# Antibody contacts on a charged face of a GIY-YIG nuclease

A surface that mixes arginines, aspartates and exposed hydrocarbon poses a chemical problem: a binder must cover the greasy patches while compensating the charges it shields from water. Such a site, on a GIY-YIG nuclease family protein from Actinomycetes, was the target of an antibody Fv. All structures and effects described here were computed, and remain plausible but untested predictions.

Target sequence: MTPRLLRLRPWLIRALIPTDHIGTYLLYNGDGDLTYVGRSDTDIRRRLIRHSIDRQAEYFTYDIHHSVTSAFDVECALFHLHAGVLSNRLHPDKPDFHQAICIFCSIPQRRSKHS

Starting Fv: VH: EVQLQQSGPELVQPGASVKISCKTSGYNFTSLGLHWVKQSHGKSLEWIGGIRNYDGKASYKQSFKDKATLTVDKSSSTAYMELNSLTSEDSAVYYCATESGNYWGQGTLVTVSA VL: DILLTQSPAILSVSPGERVSFSCRASQSVKMFLHWFQQRINGSPRLLIEYAIFPESGIPSRFSGSGSGTDFTLTINSVESEDIADYYCQQDRSSPLTFGSGTKLEIK

Computed backbone of the complex, before any changes:
Amino acid sequence: MTPRLLRLRPWLIRALIPTDHIGTYLLYNGDGDLTYVGRSDTDIRRRLIRHSIDRQAEYFTYDIHHSVTSAFDVECALFHLHAGVLSNRLHPDKPDFHQAICIFCSIPQRRSKHS
Amino acid sequence: EVQLQQSGPELVQPGASVKISCKTSGYNFTSLGLHWVKQSHGKSLEWIGGIRNYDGKASYKQSFKDKATLTVDKSSSTAYMELNSLTSEDSAVYYCATESGNYWGQGTLVTVSA
Amino acid sequence: DILLTQSPAILSVSPGERVSFSCRASQSVKMFLHWFQQRINGSPRLLIEYAIFPESGIPSRFSGSGSGTDFTLTINSVESEDIADYYCQQDRSSPLTFGSGTKLEIK
């Protein structure tokens, strides 16, 4: 069985991910440590290629979503699960016009705010 | 496959407003981001702004902030650009395109008669 | 705003010739530079994204090179269907900007 981490390279991103899709992703450094969680509400392929060109990680994983709500919920869950190791400074942005909230921010012992 | 169908040509008088439509088919409208681009007679392409169709959040090139208004109607899968206070300098072909740049509308000619 | 300068404004070549289009950015755009083709009465068509990656369905005679501030689009053997205007575009920084274009003519 091969590892699930994918090399953060434009040719691989372009081979695996179609344009114009909503998605979530995780970024890993050269040691395989998780460092960043993110989402795109319009084009995850372009977002990942930008991270690759800016040399912000060595590996990635991703998921395609069919709604911004699903992507936000997953991004939020991953952000809270891994908060101690992530380089993200800010809680994931809630989509405008959406009534969903980050359920993990409602937990009494943890408090995060969007900026 | 994504298809972007724009409204037809407009002939308008100076000072008027025009509203151009961009209807999406063959894909989920709310999953797209769209750009609007002006092409003047002389072949210049100029980015006007972009909009996230999910919630209508728009951004604009500074020179277009008081000229253009981008909106969406999710129920009709249609994005709109309104241009106000038209002058002859606004005569151009206007395009909508997906954020990726892979799909473009056919263009809408706007002619502002002097 | 990042200025993209395309030169020359017009290229006139014979069928089968190699042609190169130049695009220079006023500051580094890294690889965030894209090439579009526009035939007469047509909409722009994405040819090359991120300086070097051809889009699906683009003929192999098209290639892109460069990074930073100097970029080149090349057609190795021009065909009559390649008569068009060619634009570079950057999305490194907002606002997105286009070059002024290069018109390709066939002698």

The prefixes H: and L: mark the antibody's heavy and light chains, and unprefixed residues belong to the target. Numbering is sequential along each chain. Each candidate was built on the current lead, initially the starting Fv, and compared with it.

## The heavy-chain rim and the light-chain aromatics

The first candidate combined H:Y54H and H:N102D. H:Y54 had packed against V68 and P95 and hydrogen-bonded to T69, while H:N102 only grazed T19. The pair was predicted to worsen binding greatly. No reliable pose emerged, so neither mutation could be singled out.

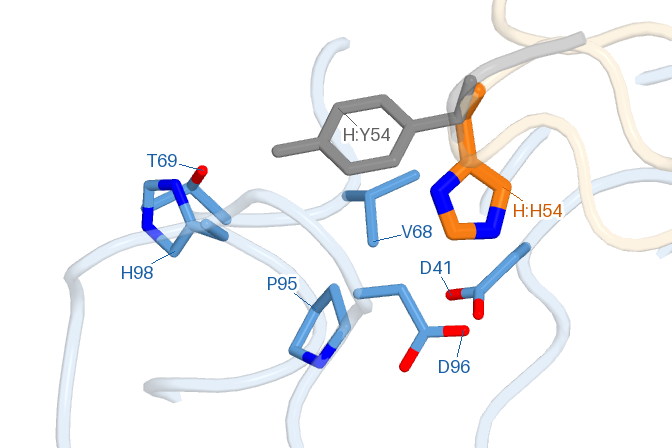
H:Y54H near V68, T69 and P95, overlaid on the earlier pose, with the old side chain gray, the new one orange and target residues blue. Dashes in these pictures mark polar contacts in a single prediction; some don't hold up in repeat predictions, and the text doesn't count them.

H:Y27E replaced a ring that lay against D20 and H21 and hydrogen-bonded to both, and H:S31T altered a contact with I22. Introduced into the current lead, they produced no net change in predicted binding and were not kept. The threonine still met I22, while the glutamate found no stable partner, suggesting that the tyrosine was dispensable.

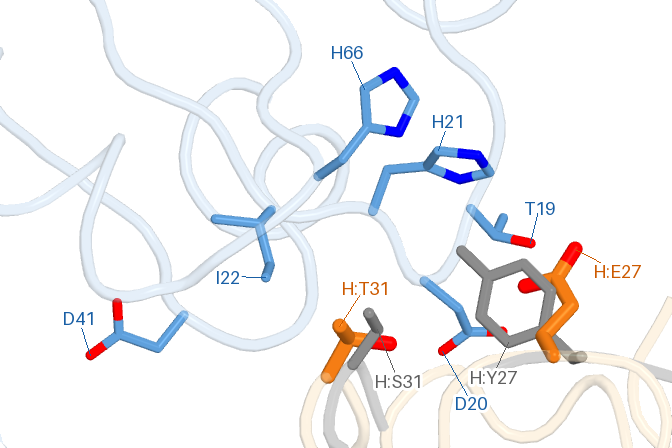
H:S31T and H:Y27E beside D20, H21 and I22.

L:F32R and L:F53Y changed two rings, the first resting on R50 and I53, the second on P10 and R14. The binder bearing them fell far below the current lead in predicted binding and had no dependable pose. An arginine facing R50 may have been repelled.

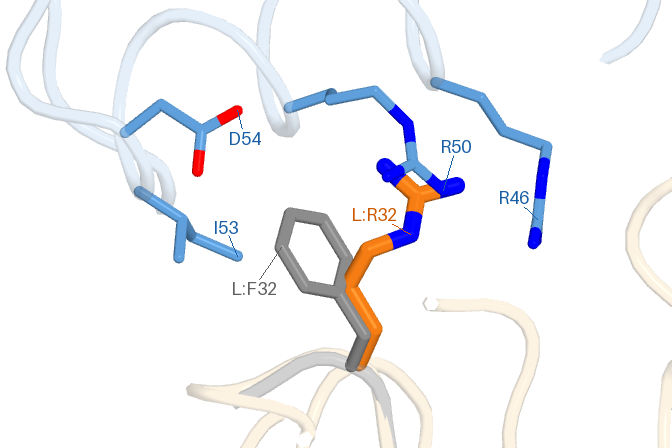
L:F32R near R50 and I53, overlaid on the earlier pose.

The binder was next altered by L:F53Y, again at P10 and R14, together with H:D55Y, which replaced an aspartate touching F97 and the like-charged D96. Its predicted grip tightened, and it became the current lead. H:Y55 hydrogen-bonded to D41 and packed against D41, P95 and D96, while L:Y53 added a contact with W11. Relief of repulsion and broader packing probably contributed.

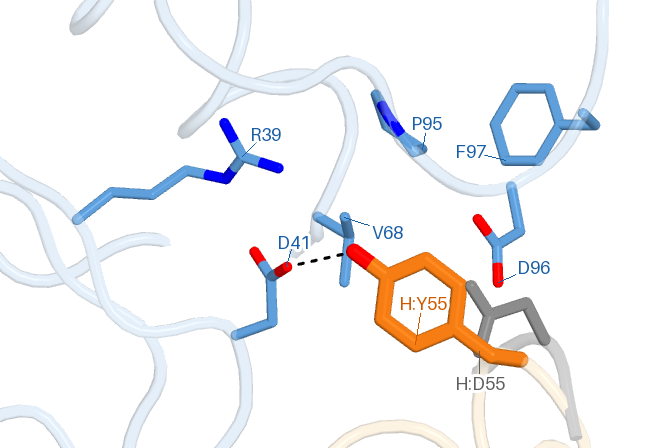
H:D55Y among D41, P95, D96 and F97.

H:T98A changed a residue that scarcely reached D20, and L:F32I removed the ring lying across R50, I53 and D54. This combination was predicted to worsen binding severely, leaving no credible pose. With L:F53Y already tolerated, suspicion fell on L:F32, changed in both this candidate and the earlier one bearing L:F32R.

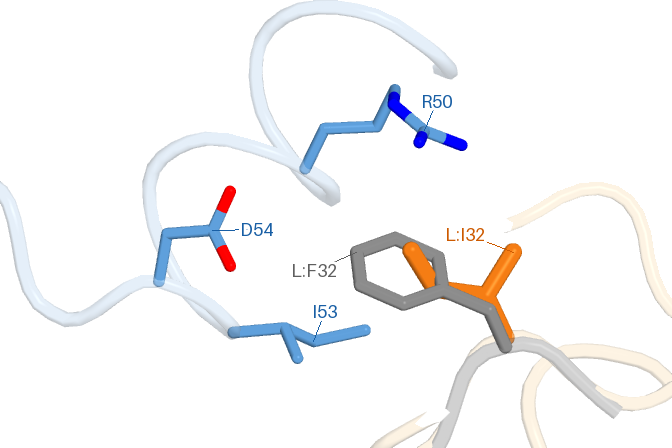
L:F32I near R50, I53 and D54, overlaid on the earlier pose.

## The heavy-chain loops around D20 and R46

One candidate joined H:Y27R, H:Y54H, H:E99R and L:P54L. The old residues had, respectively, engaged D20 and H21, packed against V68 and F97, hydrogen-bonded to T42, and bonded through the backbone to R14. Together the mutations produced a predicted gain in binding, and all were carried forward. H:R27 hydrogen-bonded to the backbone of T19 and D20, and H:H54 touched V68 and bonded to H98. H:R99 kept the T42 bond and lay against R46 despite their like charges, while L:L54 preserved the backbone bond. The new hydrogen bonds may have helped, but no mutation was isolated.

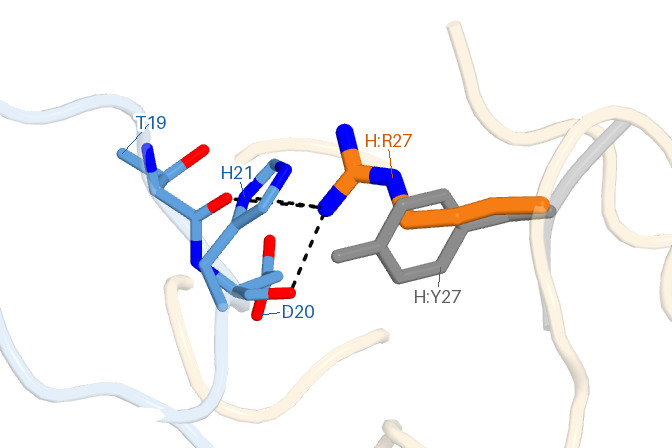
H:Y27R beside T19, D20 and H21.

H:N28M, H:S100H and L:K30W followed. H:N28 had brushed H66, H:S100 had touched T19 and hydrogen-bonded to D20, and L:K30 had lain on I53 and formed a salt bridge with D54. This binder underperformed the current lead by a wide predicted margin, with no trustworthy pose. Crowding near D20 or loss of the lysine's charge could have been responsible.

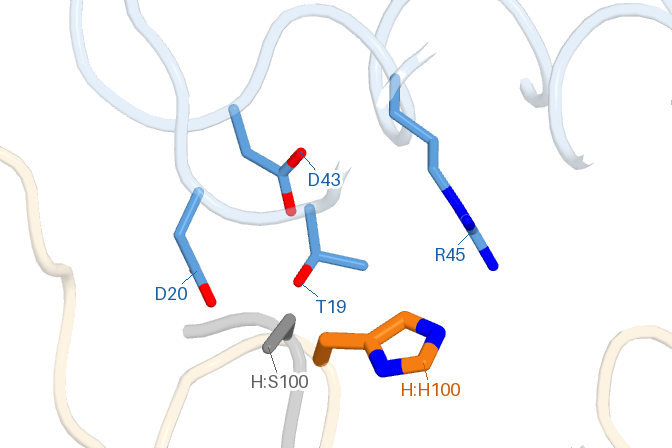
H:S100H near T19 and D20.

The binder was then altered by H:L32F and H:S100D, both at contacts with D20, and by H:Y55T, which removed the ring on D41, P95 and D96. Its modelled grip loosened greatly. H:F32 still met D20, but H:T55 made no lasting contact, and H:D100, though bonded to T19, sat near the negative D20. Contacts with I22, V68 and R46 also vanished, suggesting that lost packing and added repulsion had unsettled the heavy chain.

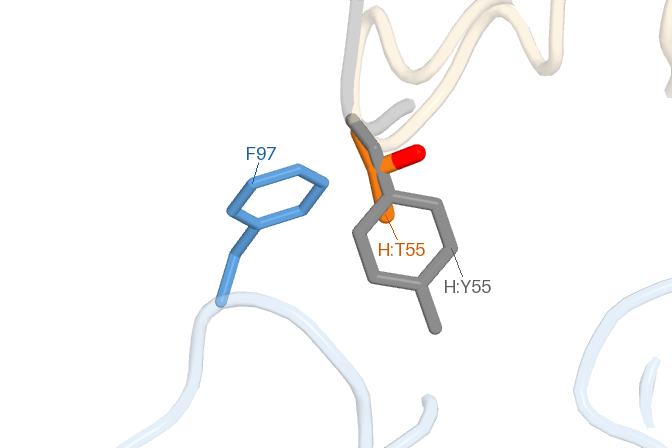
H:Y55T with F97, the old binder overlaid on the new pose.

H:G33E, H:R52K and H:N102D changed a glycine just reaching T42, an arginine packed against T42 and an asparagine grazing T19. They were predicted to improve binding and entered the current lead. H:E33 packed against T42 and formed a salt bridge with R46, a plausible source of the gain. H:K52 stayed on T42, and H:D102 hydrogen-bonded to T19 despite the nearby D20. Both mutations of the first candidate were now present, so their effect apparently depended on context.

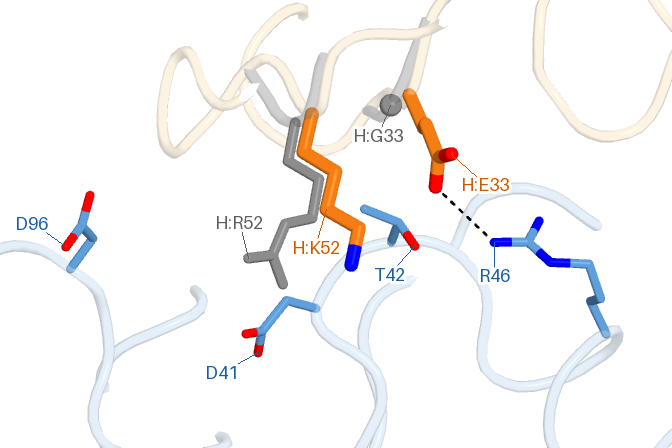
H:R52K and H:G33E near D41, T42 and R46.

H:R99E reversed the charge of a residue lying against R46 and near R50, while L:L54F changed a residue whose backbone bonded to R14. Introduced into the current lead, they produced a predicted loss in binding. The backbone bond survived, and H:E99 bonded to T42 and paired with R46, as did L:D91. However, H:E33 lost its own bridge to R46, and H:E99 lay near the acidic D43. The carboxylates may have competed for one arginine.

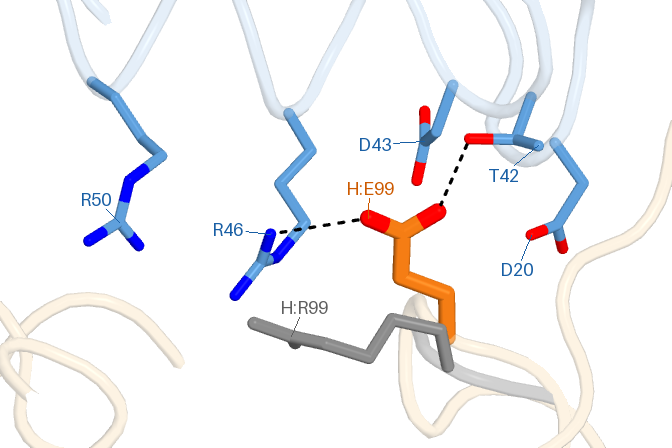
H:R99E among T42, D43, R46 and R50.

## The light chain along the basic helices

H:S31L, L:F32Y, L:E49P and L:Y53V were tested together. The old residues had touched, in order, I22; R50 and I53; R14 and R45, through salt bridges; and P10, W11 and R14. The resulting binder was predicted to perform far worse than the current lead and had no well-defined pose. Losing both salt bridges while placing proline in the framework was one plausible cause among several.

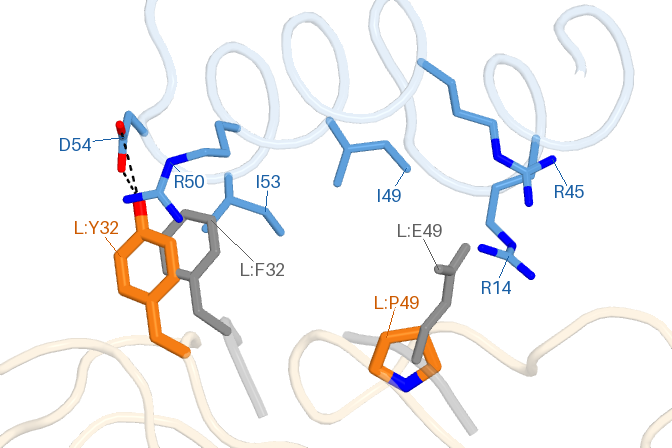
L:F32Y and L:E49P near R14, R45, R50 and I53.

The binder was altered by H:T30N, at a position without stable target contact, and L:R92D, where the arginine had skimmed R50. Its predicted grip tightened, making it the current lead. H:N30 stayed uninvolved, whereas L:D92 formed a salt bridge and a backbone hydrogen bond with R50. This charge reversal was the likelier cause. Elsewhere, H:S31 gained a bond to D20, while H:R27 and H:S100 each lost one.

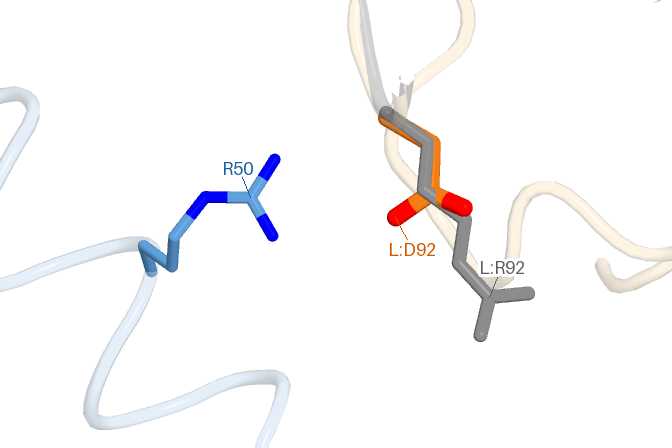
L:R92D facing R50.

L:Y53L removed the ring on P10, W11 and R14, and L:E55Q neutralized a salt-bridge partner of R14. The pair was predicted to worsen binding. The leucine reached only R14, and the glutamine offered it just a hydrogen bond, so reduced coverage and weaker attraction may both have mattered.

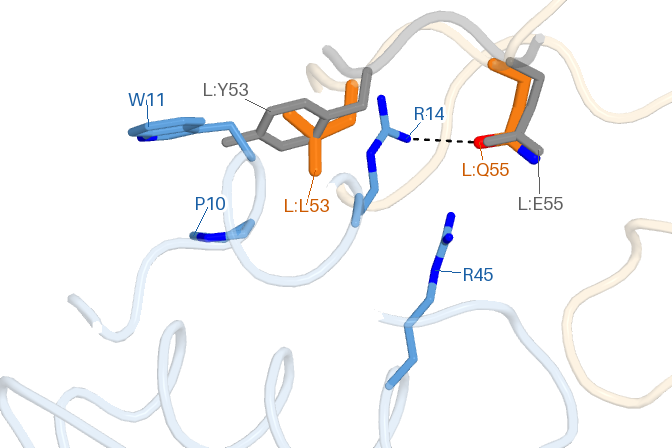
L:Y53L and L:E55Q near P10, W11 and R14.

H:T98Y enlarged a residue barely reaching D20, while L:Y53F removed the hydroxyl from the ring on P10, W11 and R14. They produced no net change in predicted binding and were not retained. H:Y98 remained peripheral, H:D102 lost its bond to T19, and L:F53 kept the tyrosine's contacts. The hydroxyl thus seemed unimportant, hinting that H:D55Y had driven the gain it shared with L:F53Y.

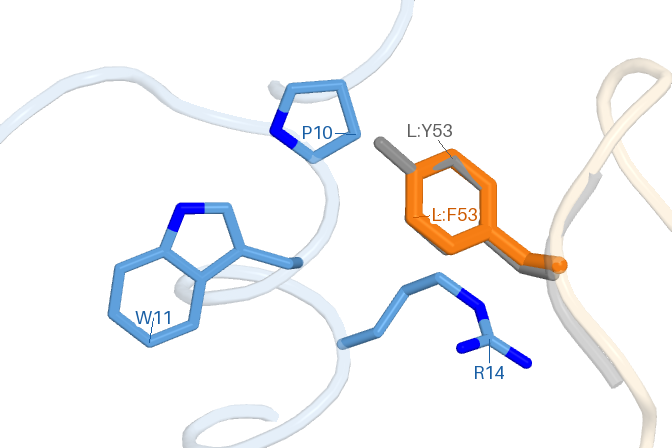
L:Y53F against P10, W11 and R14.

## The CDR3 loops and neighboring contacts

H:D102Q replaced the aspartate bonded to T19 and close to D20, and L:Y50R replaced a ring packed against I49 and I53. The binder bearing them fell well short of the current lead in predicted binding and could not be placed reliably. Arginine probably suited this hydrophobic patch poorly, given the positive charges around it.

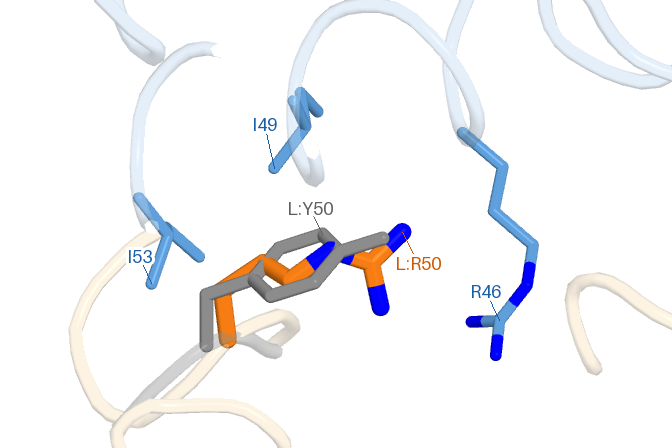
L:Y50R near R46, I49 and I53.

The binder was altered by H:S31M, H:R99N, L:D91Q and L:D92N. H:S31 had engaged D20 and I22, H:R99 had lain against R46, and both aspartates had bonded to R50 through their backbones, L:D92 adding a salt bridge. The predicted grip loosened sharply, and no convincing pose remained. Removing the negative charge beside R50 was a likely contributor.

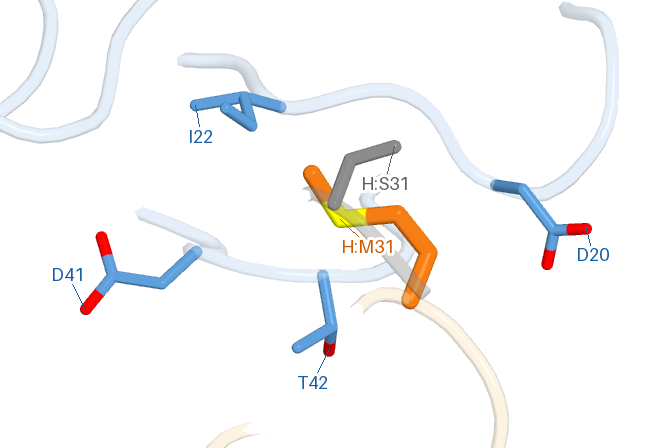
H:S31M near D20 and I22.

## What this surface favored

The best design was the lead established by H:T30N and L:R92D. It also carried H:Y27R, H:G33E, H:R52K, H:Y54H, H:D55Y, H:E99R, H:N102D, L:F53Y and L:P54L. Its interface was modelled with confidence, and its predicted binding far exceeded that of the starting Fv.

Best design: VH: EVQLQQSGPELVQPGASVKISCKTSGRNFNSLELHWVKQSHGKSLEWIGGIKNHYGKASYKQSFKDKATLTVDKSSSTAYMELNSLTSEDSAVYYCATRSGDYWGQGTLVTVSA VL: DILLTQSPAILSVSPGERVSFSCRASQSVKMFLHWFQQRINGSPRLLIEYAIYLESGIPSRFSGSGSGTDFTLTINSVESEDIADYYCQQDDSSPLTFGSGTKLEIK

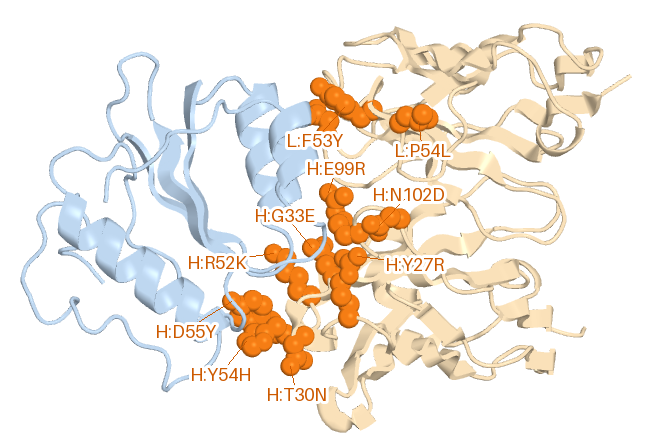
The complete complex, with the target pale blue, the binder pale orange and side chains differing from the start as orange spheres.

The predictions favored carboxylates facing the target's arginines: L:E49 and L:E55 at R14, L:E49 also at R45, H:E33 at R46, and L:D92, beside L:D91, at R50. Conversely, H:R27, H:K57 and L:K30 paired with D20, D96 and D54. Aromatic rings supplied much of the packing, with L:F32 and L:Y50 around I53, tyrosine or phenylalanine at L:53 over P10 and W11, and H:Y55 against D41 and P95. Small polar side chains suited H:31 and H:100 near D20.

Although these mutations were tested only in combination, the predictions argued against replacing L:F32, exchanging the other rings for smaller or charged residues, and neutralizing the light-chain carboxylates. They also disfavored another acid at H:99 once H:E33 had engaged R46, so an apparently complementary charge needed to be judged alongside its neighbors.